Interviewer: The target is a BrnT family toxin from an unclassified Paracoccus, and the binder is a nanobody, a single-domain antibody fragment. Here are the two starting sequences.

Target sequence: MVFGDQVFEDDNHLIIPSIREIDGEERFKVVGIVGEKLFTGVFVWRGERPRFISVRRSNKGEEKAYRTAC
Starting design: EVQLVESGGGLVQPGGSLRLSCAASGVTSRYNVMGWFRQAPGKGREFVATHFLGVFNSRTNYADSVKGRFTISRDNAGNSVYLQMNSLRAEDTAVYYCLFLEISTGDDDDSDDYWGQGTQVTVSS

In silico complex, binder last:
Amino acid sequence: MVFGDQVFEDDNHLIIPSIREIDGEERFKVVGIVGEKLFTGVFVWRGERPRFISVRRSNKGEEKAYRTAC
Amino acid sequence: EVQLVESGGGLVQPGGSLRLSCAASGVTSRYNVMGWFRQAPGKGREFVATHFLGVFNSRTNYADSVKGRFTISRDNAGNSVYLQMNSLRAEDTAVYYCLFLEISTGDDDDSDDYWGQGTQVTVSS
């Protein structure tokens, strides 16, 4: 099991917004490597800490963005 | 739809400098990667430099062959990217392409990349 905090440990992680138009609450995605695989955590901020809604393997678009930025 | 306009290429002597510009229009995402790739005759398109614009930070990345000589930057609005190329060498001769990569905010696997038409850089005596 991969926890969302592990994704933030990648110094090359990306943070981008997630879909937010209906909820009124800003959501974010963090994309980063855990082990040798790319994971995406969907989270909201609770003060200075992230509260993760989900953590999953990164999709092709997120992987492309990560590789292109690195 | 995103459209890219590149400029700044030309003929320059070894050791010289050039500054490339790329302006993006039709941008619908504030969060993206912009950058430069190049293609020499008979070769594939090669990474040069990228600038990631994220929610809380930005990041630059460079090919090893250009580190210390090339600098990527963005204007304040974030819709234009620049490549300052110093200490140019013959091996830098190529068509330089601007890249704009939109980053999906959803869970789908959409990621659209857009490429400029290219600008020729020629480093020759």
């Amino acid at each position: 099991m991969v926890f969302g905090d592990q994704v933030f440990e990648d110094d090359n992680h990306l943070i981008i917004p997630s879909i937010r138009e209906i909820d009124g609450e800003e959501r974010f995605k963090v994309v980063g490597i855990v082990g040798e695989k790319l994971f995406t955590g969907v989270f909201v901020w609770r003060g200075e800490r992230p509260r993760f809604i989900s953590v999953r393997r990164s999709n092709k678009g997120e992987e492309k963005a990560y590789r292109t930025a690195c | 739809e995103v459209q890219l306009v590149e400029s700044g290429g030309g003929l320059v002597q070894p050791g010289g400098s050039l500054r490339l510009s790329c302006a993006a229009s039709g941008v619908t995402s504030r969060y993206n990667v912009m950058g430069w790739f190049r293609q020499a005759p008979g070769k594939g398109r090669e990474f040069v430099a990228t600038h990631f614009l994220g929610v809380f930070n930005s990041r630059t990345n460079y090919a090893d062959s250009v580190k210390g000589r090339f600098t990527i930057s963005r204007d304040n609005a974030g819709n234009s990217v620049y490549l300052q190329m110093n200490s140019l060498r013959a091996e830098d001769t190529a068509v330089y392409y601007c890249l704009f990569l939109e980053i999906s905010t959803g869970d789908d696997d959409d990621s659209d990349d857009y490429w400029g038409q290219g600008t020729q850089v020629t480093v020759s005596s």

Where do they meet?

Designer: BrnT toxins are the ribonuclease half of bacterial toxin-antitoxin pairs. The site here combines a strand running from L14 to I19, a neighbouring strand with F28 and K29, and a helix carrying K60, G61, K64, A65, T68 and A69. It is a greasy patch bordered by lysines. The binder covers it with all three CDRs: Y31 and V33 from CDR1, residues 50 to 59 from CDR2, and a long CDR3 reaching from L101 to D113. Binder numbers simply count along the chain shown, not by an antibody scheme. Every structure and every binding effect we discuss is computed; none has been measured.

Interviewer: The first mutant carries Y31T, G54Q and D113N. How does it fare?

Designer: It scores below the parent sequence, which stays unchanged. In the parent, Y31 lies against the target's P17, G54 only brushes I15, and D113 forms a salt bridge with K64. The mutant's modelled complex is too uncertain to show what replaces these contacts. Asparagine has no negative charge to offer K64, which may contribute, but three substitutions arrive together and none can be singled out.

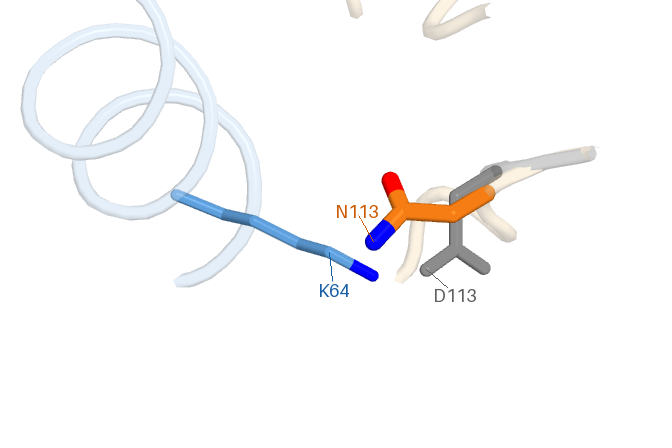
D113N laid onto the parent's pose beside the target's K64, with the old side chain gray, the new one orange and the target blue. The close-ups each come from a single predicted structure, whose polar contacts are dashed; some don't hold up in repeat predictions, and the text doesn't count them.

Interviewer: Next come Y31F, V33Y and F56R, again on the starting design.

Designer: A predicted loss, so the parent sequence stands. Y31 touches P17, V33 sits on T68 and A69 of the target's helix, and F56 fills a pocket formed by I15, F28 and W45. No reliable pose emerges for the mutant. One plausible factor is F56R, which would put a positive charge among nonpolar side chains, though the blame can't be divided among the three.

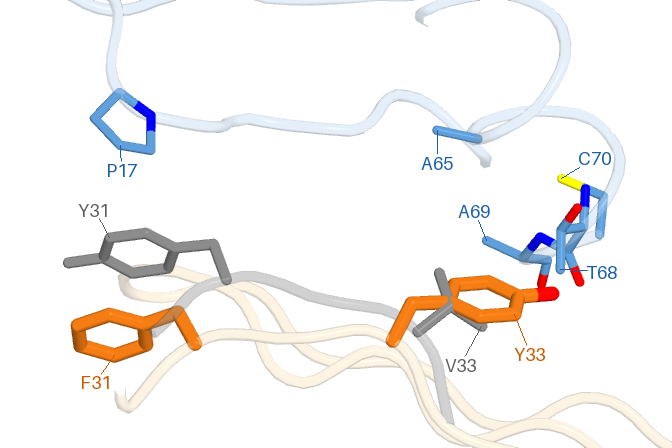
V33Y and Y31F laid onto the parent's pose, near P17, A65, T68, A69 and C70 of the target.

Interviewer: What about N57D with S111Y?

Designer: This pair is predicted to strengthen binding by a large margin, and both substitutions are carried forward. Residue 57, in CDR2, has no steady target contact before or after. At 111, in CDR3, the serine makes a small contact with G61 and a side-chain hydrogen bond to its backbone. The tyrosine spreads over I16, G61 and A65 and hydrogen-bonds to K29, while its backbone bonds to K64. Nearby, D110 gains a salt bridge with K64, though S104 and G106 lose their backbone bonds to K29. A larger, aromatic side chain probably suits this partly greasy spot better, but the pair was never split.

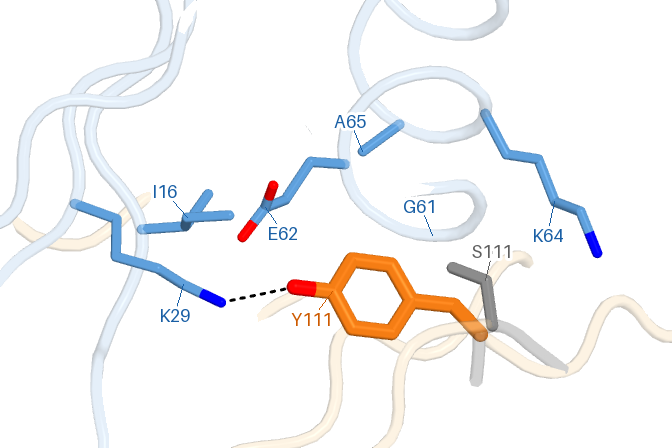
S111Y with the target's I16, K29, G61, E62, K64 and A65.

Interviewer: Then D57N and Y111T, made on that new parent.

Designer: It scores far below the parent sequence, so D57 and Y111 remain. N57 gains a side-chain hydrogen bond to the backbone of H13. T111 keeps only G61, giving up I16, A65 and the bonds to K29 and K64, and D110 loses its salt bridge with K64. Threonine is smaller and has no ring, which likely leaves the greasy part of the spot uncovered. That points to 111 as the weak link, without proving it.

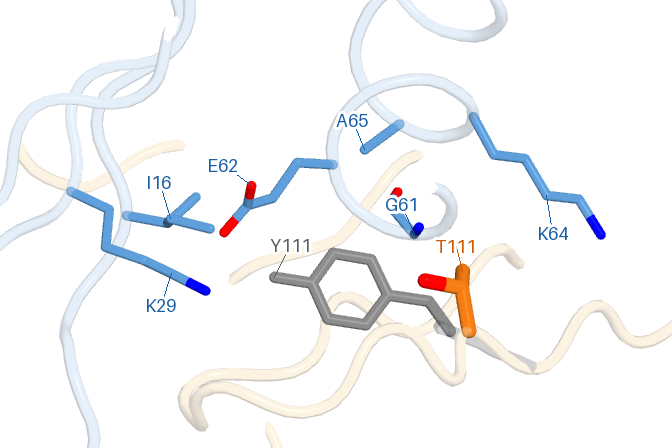
Y111T with the target's I16, K29, G61, E62, K64 and A65.

Interviewer: Now D57N again, this time with R59L and T105W.

Designer: A clear predicted gain, and all three are carried forward. N57 now hydrogen-bonds through its side chain to the backbone of H13 and I15 and rests on I15. At 59, arginine's bonds to the backbone of N12 and H13 give way to leucine's contact with N12 and L14. In CDR3, W105 covers P17 and S18, where T105 reached only P17. Some contacts go, including that of T50 with T68. The added nonpolar surface at 59 and 105 may outweigh those losses, but which substitution matters most is unknown.

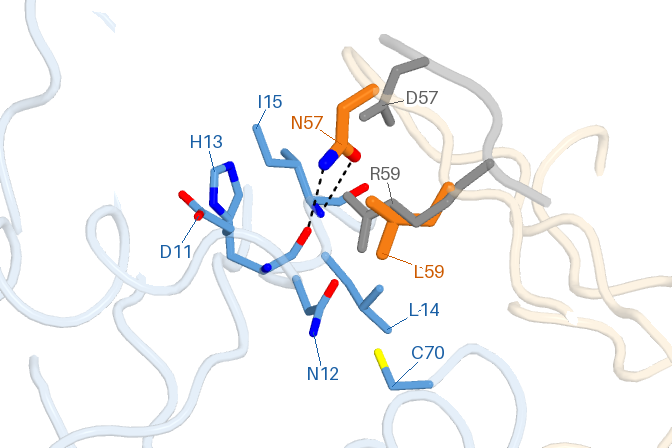
R59L and D57N with the target's D11, N12, H13, L14, I15 and C70.

Interviewer: V55P comes next, on its own.

Designer: It scores above the parent sequence and is carried forward. V55, in CDR2, sits on I15, I16, P17 and F28, and its backbone bonds to that of I15. P55 gives up that bond but keeps all four neighbours, and W105 additionally reaches I19. Proline is still nonpolar, which fits the surroundings. Why it should beat valine is not clear from the contacts.

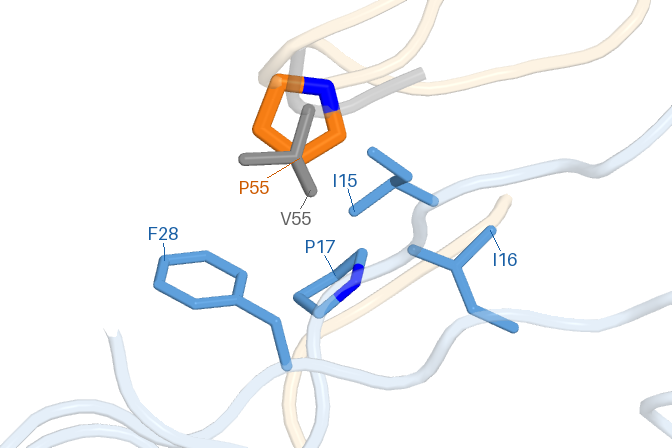
V55P with the target's I15, I16, P17 and F28.

Interviewer: And Y31F with F56Y?

Designer: No real change is predicted, so the parent sequence keeps Y31 and F56. F31 still lies on P17, and Y56 still sits among I15, F28 and W45. Each substitution only adds or removes a hydroxyl while preserving the aromatic ring, and the ring is probably what these spots use.

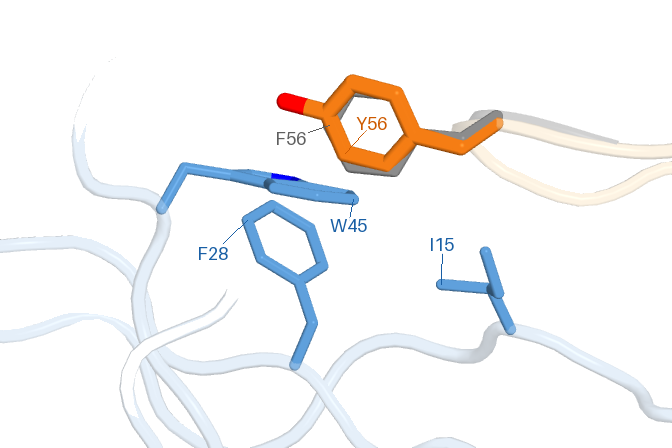
F56Y with the target's I15, F28 and W45.

Interviewer: L101M together with Y111F?

Designer: This mutant is predicted to weaken binding severely, and neither substitution is kept. Yet the listed contacts are the same: M101 still meets K64, A65 and T68, and F111 still covers I16, G61 and A65 with its backbone bonded to K64. Phenylalanine lacks tyrosine's hydroxyl, and methionine is more flexible than leucine, but the contacts don't say whether either difference is the cause.

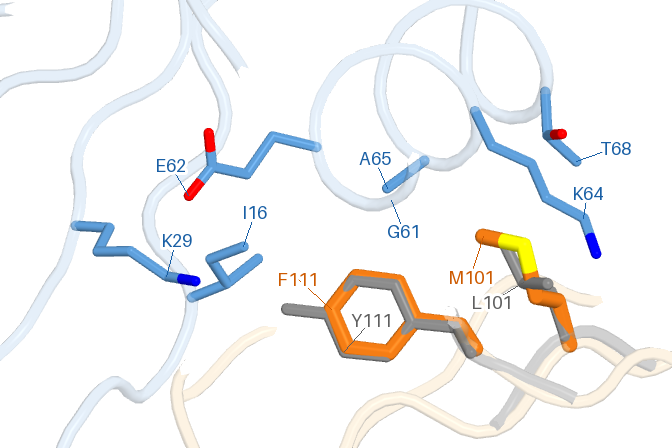
Y111F and L101M with the target's I16, K29, G61, E62, K64, A65 and T68.

Interviewer: Y31F and F56Y return, now with D109N.

Designer: It scores level with the parent sequence, which is unchanged. F31 stays on P17, and Y56 keeps its three neighbours while gaining a hydrogen bond to W45. In CDR3, D109 has a backbone-to-backbone bond with G61, and N109 all but loses touch with that residue. The added and lost bonds may cancel out, or neither may count for much.

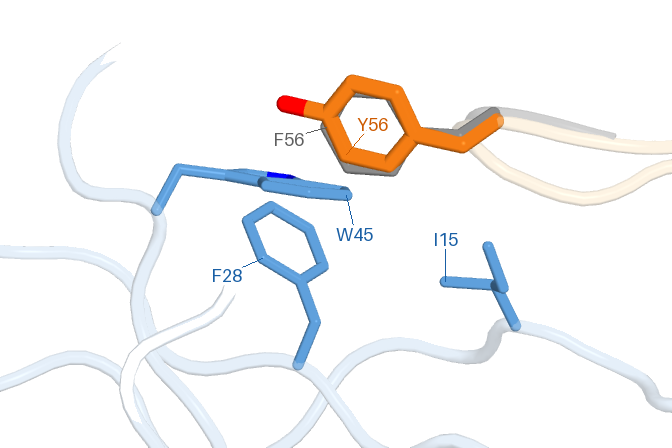
F56Y with the target's I15, F28 and W45.

Interviewer: F56Y again, with L59R and Y111T?

Designer: A large predicted loss; the parent sequence holds. Y56 keeps its pocket and bonds to W45. R59 recovers side-chain bonds to the backbone of N12 and H13 but leaves L14, and N57 loses its bonds to H13 and I15. T111 touches G61 and K64, no longer I16 or A65. The shared theme is probably lost nonpolar cover, at 59, at 111 or at both.

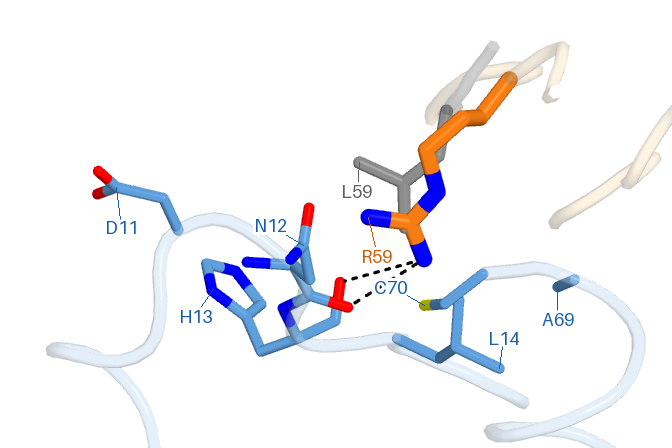
L59R with the target's D11, N12, H13, L14, A69 and C70.

Interviewer: D109N by itself?

Designer: Its score matches the parent sequence's, and D109 is retained. The backbone bond to G61 fades and F52 lets go of A69, while D107 picks up a contact with S18. Asparagine is close to aspartate in size but uncharged, so the charge at 109 seems to matter little.

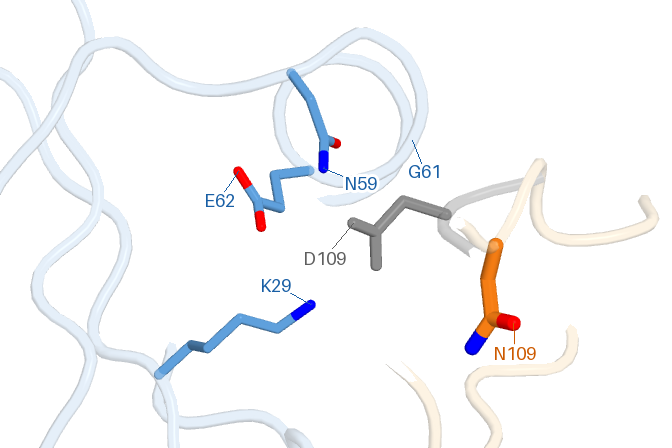
D109N with the target's K29, N59, G61 and E62.

Interviewer: G54Q with Y111M?

Designer: It falls far below the parent sequence, and both substitutions are dropped. G54 barely meets I15, whereas Y111 covers I16, G61 and A65. The mutant's pose is too doubtful to read. Methionine is nonpolar but not aromatic, so the missing ring is a possible reason, with G54Q an equally open suspect.

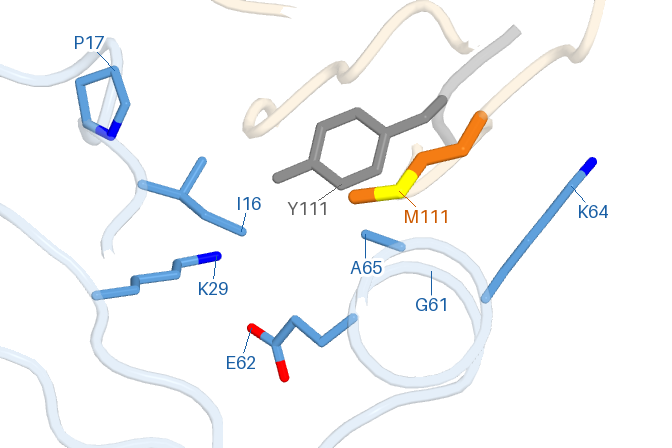
Y111M with the target's I16, P17, K29, G61, E62, K64 and A65.

Interviewer: D113G, alone?

Designer: It is predicted to weaken binding sharply, so D113 stays. Near the end of CDR3, D113 lies against K64 and forms a salt bridge with it. Glycine has neither a charge nor a side chain to do that, which is the likely reason, although the mutant has no dependable pose to confirm it.

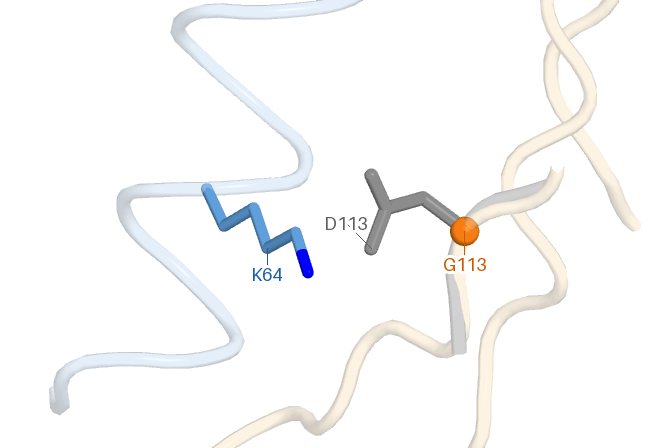
D113G laid onto the parent's pose beside the target's K64.

Interviewer: F56W and L101V?

Designer: Another large predicted loss, with the parent sequence unchanged. F56 occupies the I15, F28 and W45 pocket, and L101 sits on K64, A65 and T68. The model does not settle on a pose for the mutant. Tryptophan is bulkier than phenylalanine and valine smaller than leucine, so either fit could suffer, but the pair can't be separated.

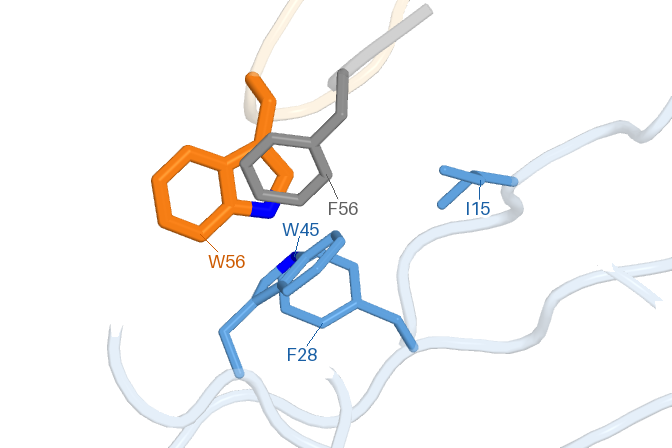
F56W with the target's I15, F28 and W45.

Interviewer: L101W on its own?

Designer: It scores far below the parent sequence, and L101 remains. Leucine sits against K64, A65 and T68 on the target's helix. Tryptophan is also nonpolar but much larger, so size is the probable problem; no trustworthy pose shows how it would sit.

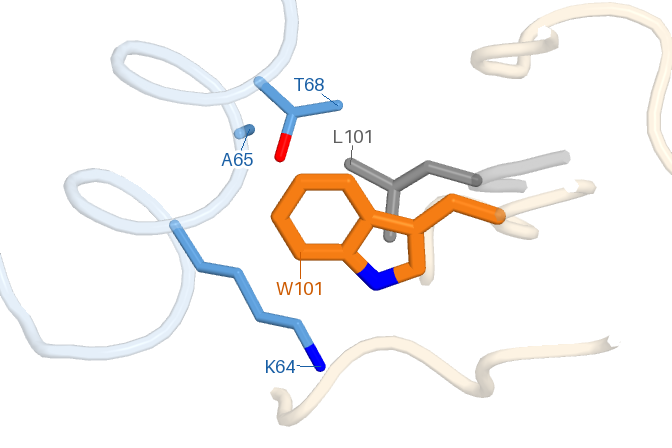
L101W with the target's K64, A65 and T68.

Interviewer: Y31L, also single?

Designer: A large predicted loss, so Y31 is kept. L31 still touches P17, but F52 loses A69, and P55 loses I16 and P17. Leucine is nonpolar without being aromatic, and since phenylalanine was tolerated here, the ring itself seems to be what counts.

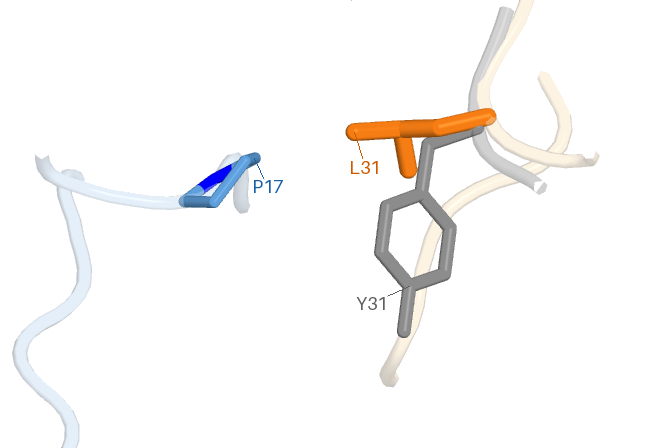
Y31L with the target's P17.

Interviewer: F56Y and L59R once more, now with W105T?

Designer: This one is predicted to weaken binding heavily, and the parent sequence stands. W105 spans P17, S18, I19, R20, E26 and F28, while T105 holds only P17 and S18. G106 and D107 also lose their hydrogen bonds to S18. At 59, arginine regains bonds to the backbone of N12 and H13 but gives up L14. The much smaller threonine probably costs a good deal of cover, though L59R may share the blame.

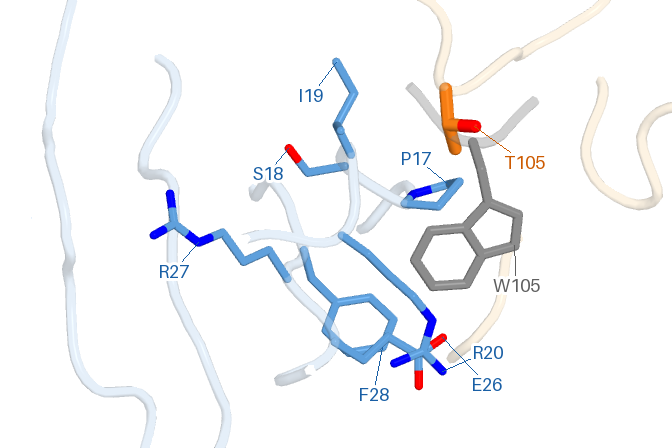
W105T with the target's P17, S18, I19, R20, E26, R27 and F28.

Interviewer: And N57V with D109Y?

Designer: It scores far below the parent sequence, and neither is adopted. N57 bonds through its side chain to the backbone of H13 and I15; D109 bonds backbone to backbone with G61. No clear pose is predicted for the mutant. Valine's side chain cannot hydrogen-bond, a likely handicap at 57, but the bulky tyrosine at 109 may hurt as well.

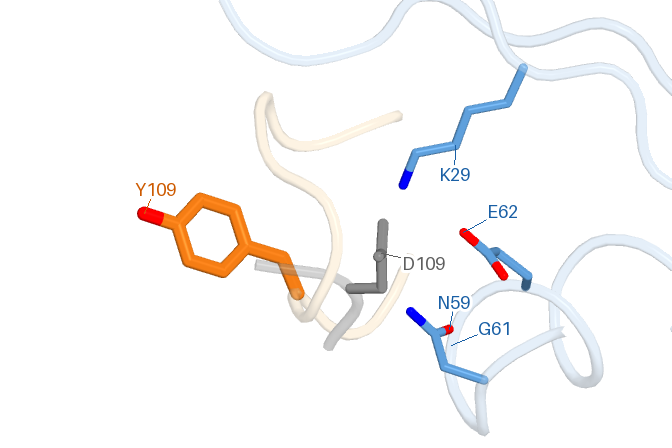
D109Y with the target's K29, N59, G61 and E62.

Interviewer: So which sequence comes out best?

Designer: The parent sequence that V55P produced. It differs from the starting design by V55P, R59L, T105W and S111Y, with N57 back to its original asparagine, and it is predicted to bind far better than the start.

Final design: EVQLVESGGGLVQPGGSLRLSCAASGVTSRYNVMGWFRQAPGKGREFVATHFLGPFNSLTNYADSVKGRFTISRDNAGNSVYLQMNSLRAEDTAVYYCLFLEISWGDDDDYDDYWGQGTQVTVSS

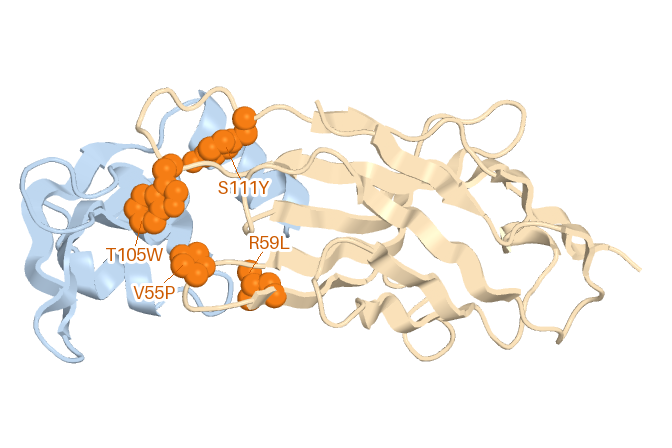
The whole final complex, with the target pale blue, the binder pale orange and the side chains that differ from the start shown as orange spheres.

Interviewer: What does this target want from a binder?

Designer: The predictions favor nonpolar cover over the strands, plus a negative charge for the helix's K64.

In CDR1, position 31 wants an aromatic ring against P17: tyrosine and phenylalanine score alike, while leucine alone does much worse. In CDR2, position 55 favors proline over valine. Position 56 accepts phenylalanine or tyrosine among I15, F28 and W45; arginine and tryptophan appear only in losing combinations. Asparagine at 57 can bond to the backbone of H13 and I15. Leucine at 59, over N12 and L14, looks better than arginine, but that swap never stands alone.

In CDR3, leucine at 101 fits K64, A65 and T68, and tryptophan is clearly disfavored. Tryptophan at 105 gives broad cover from P17 to F28, though it too was tested only in company. Tyrosine at 111 looks best over I16, G61 and A65: threonine, methionine and phenylalanine all occur in mutants that fall far behind, each with other substitutions. D113 should keep its negative charge facing K64, since glycine alone is costly. Position 109 tolerates asparagine as well as aspartate.

What to avoid, then, is shrinking the large side chains at 105 and 111, overfilling 101, or removing the charge at 113. And matching contacts are no guarantee: the L101M and Y111F mutant keeps its listed contacts and is still predicted to bind far worse.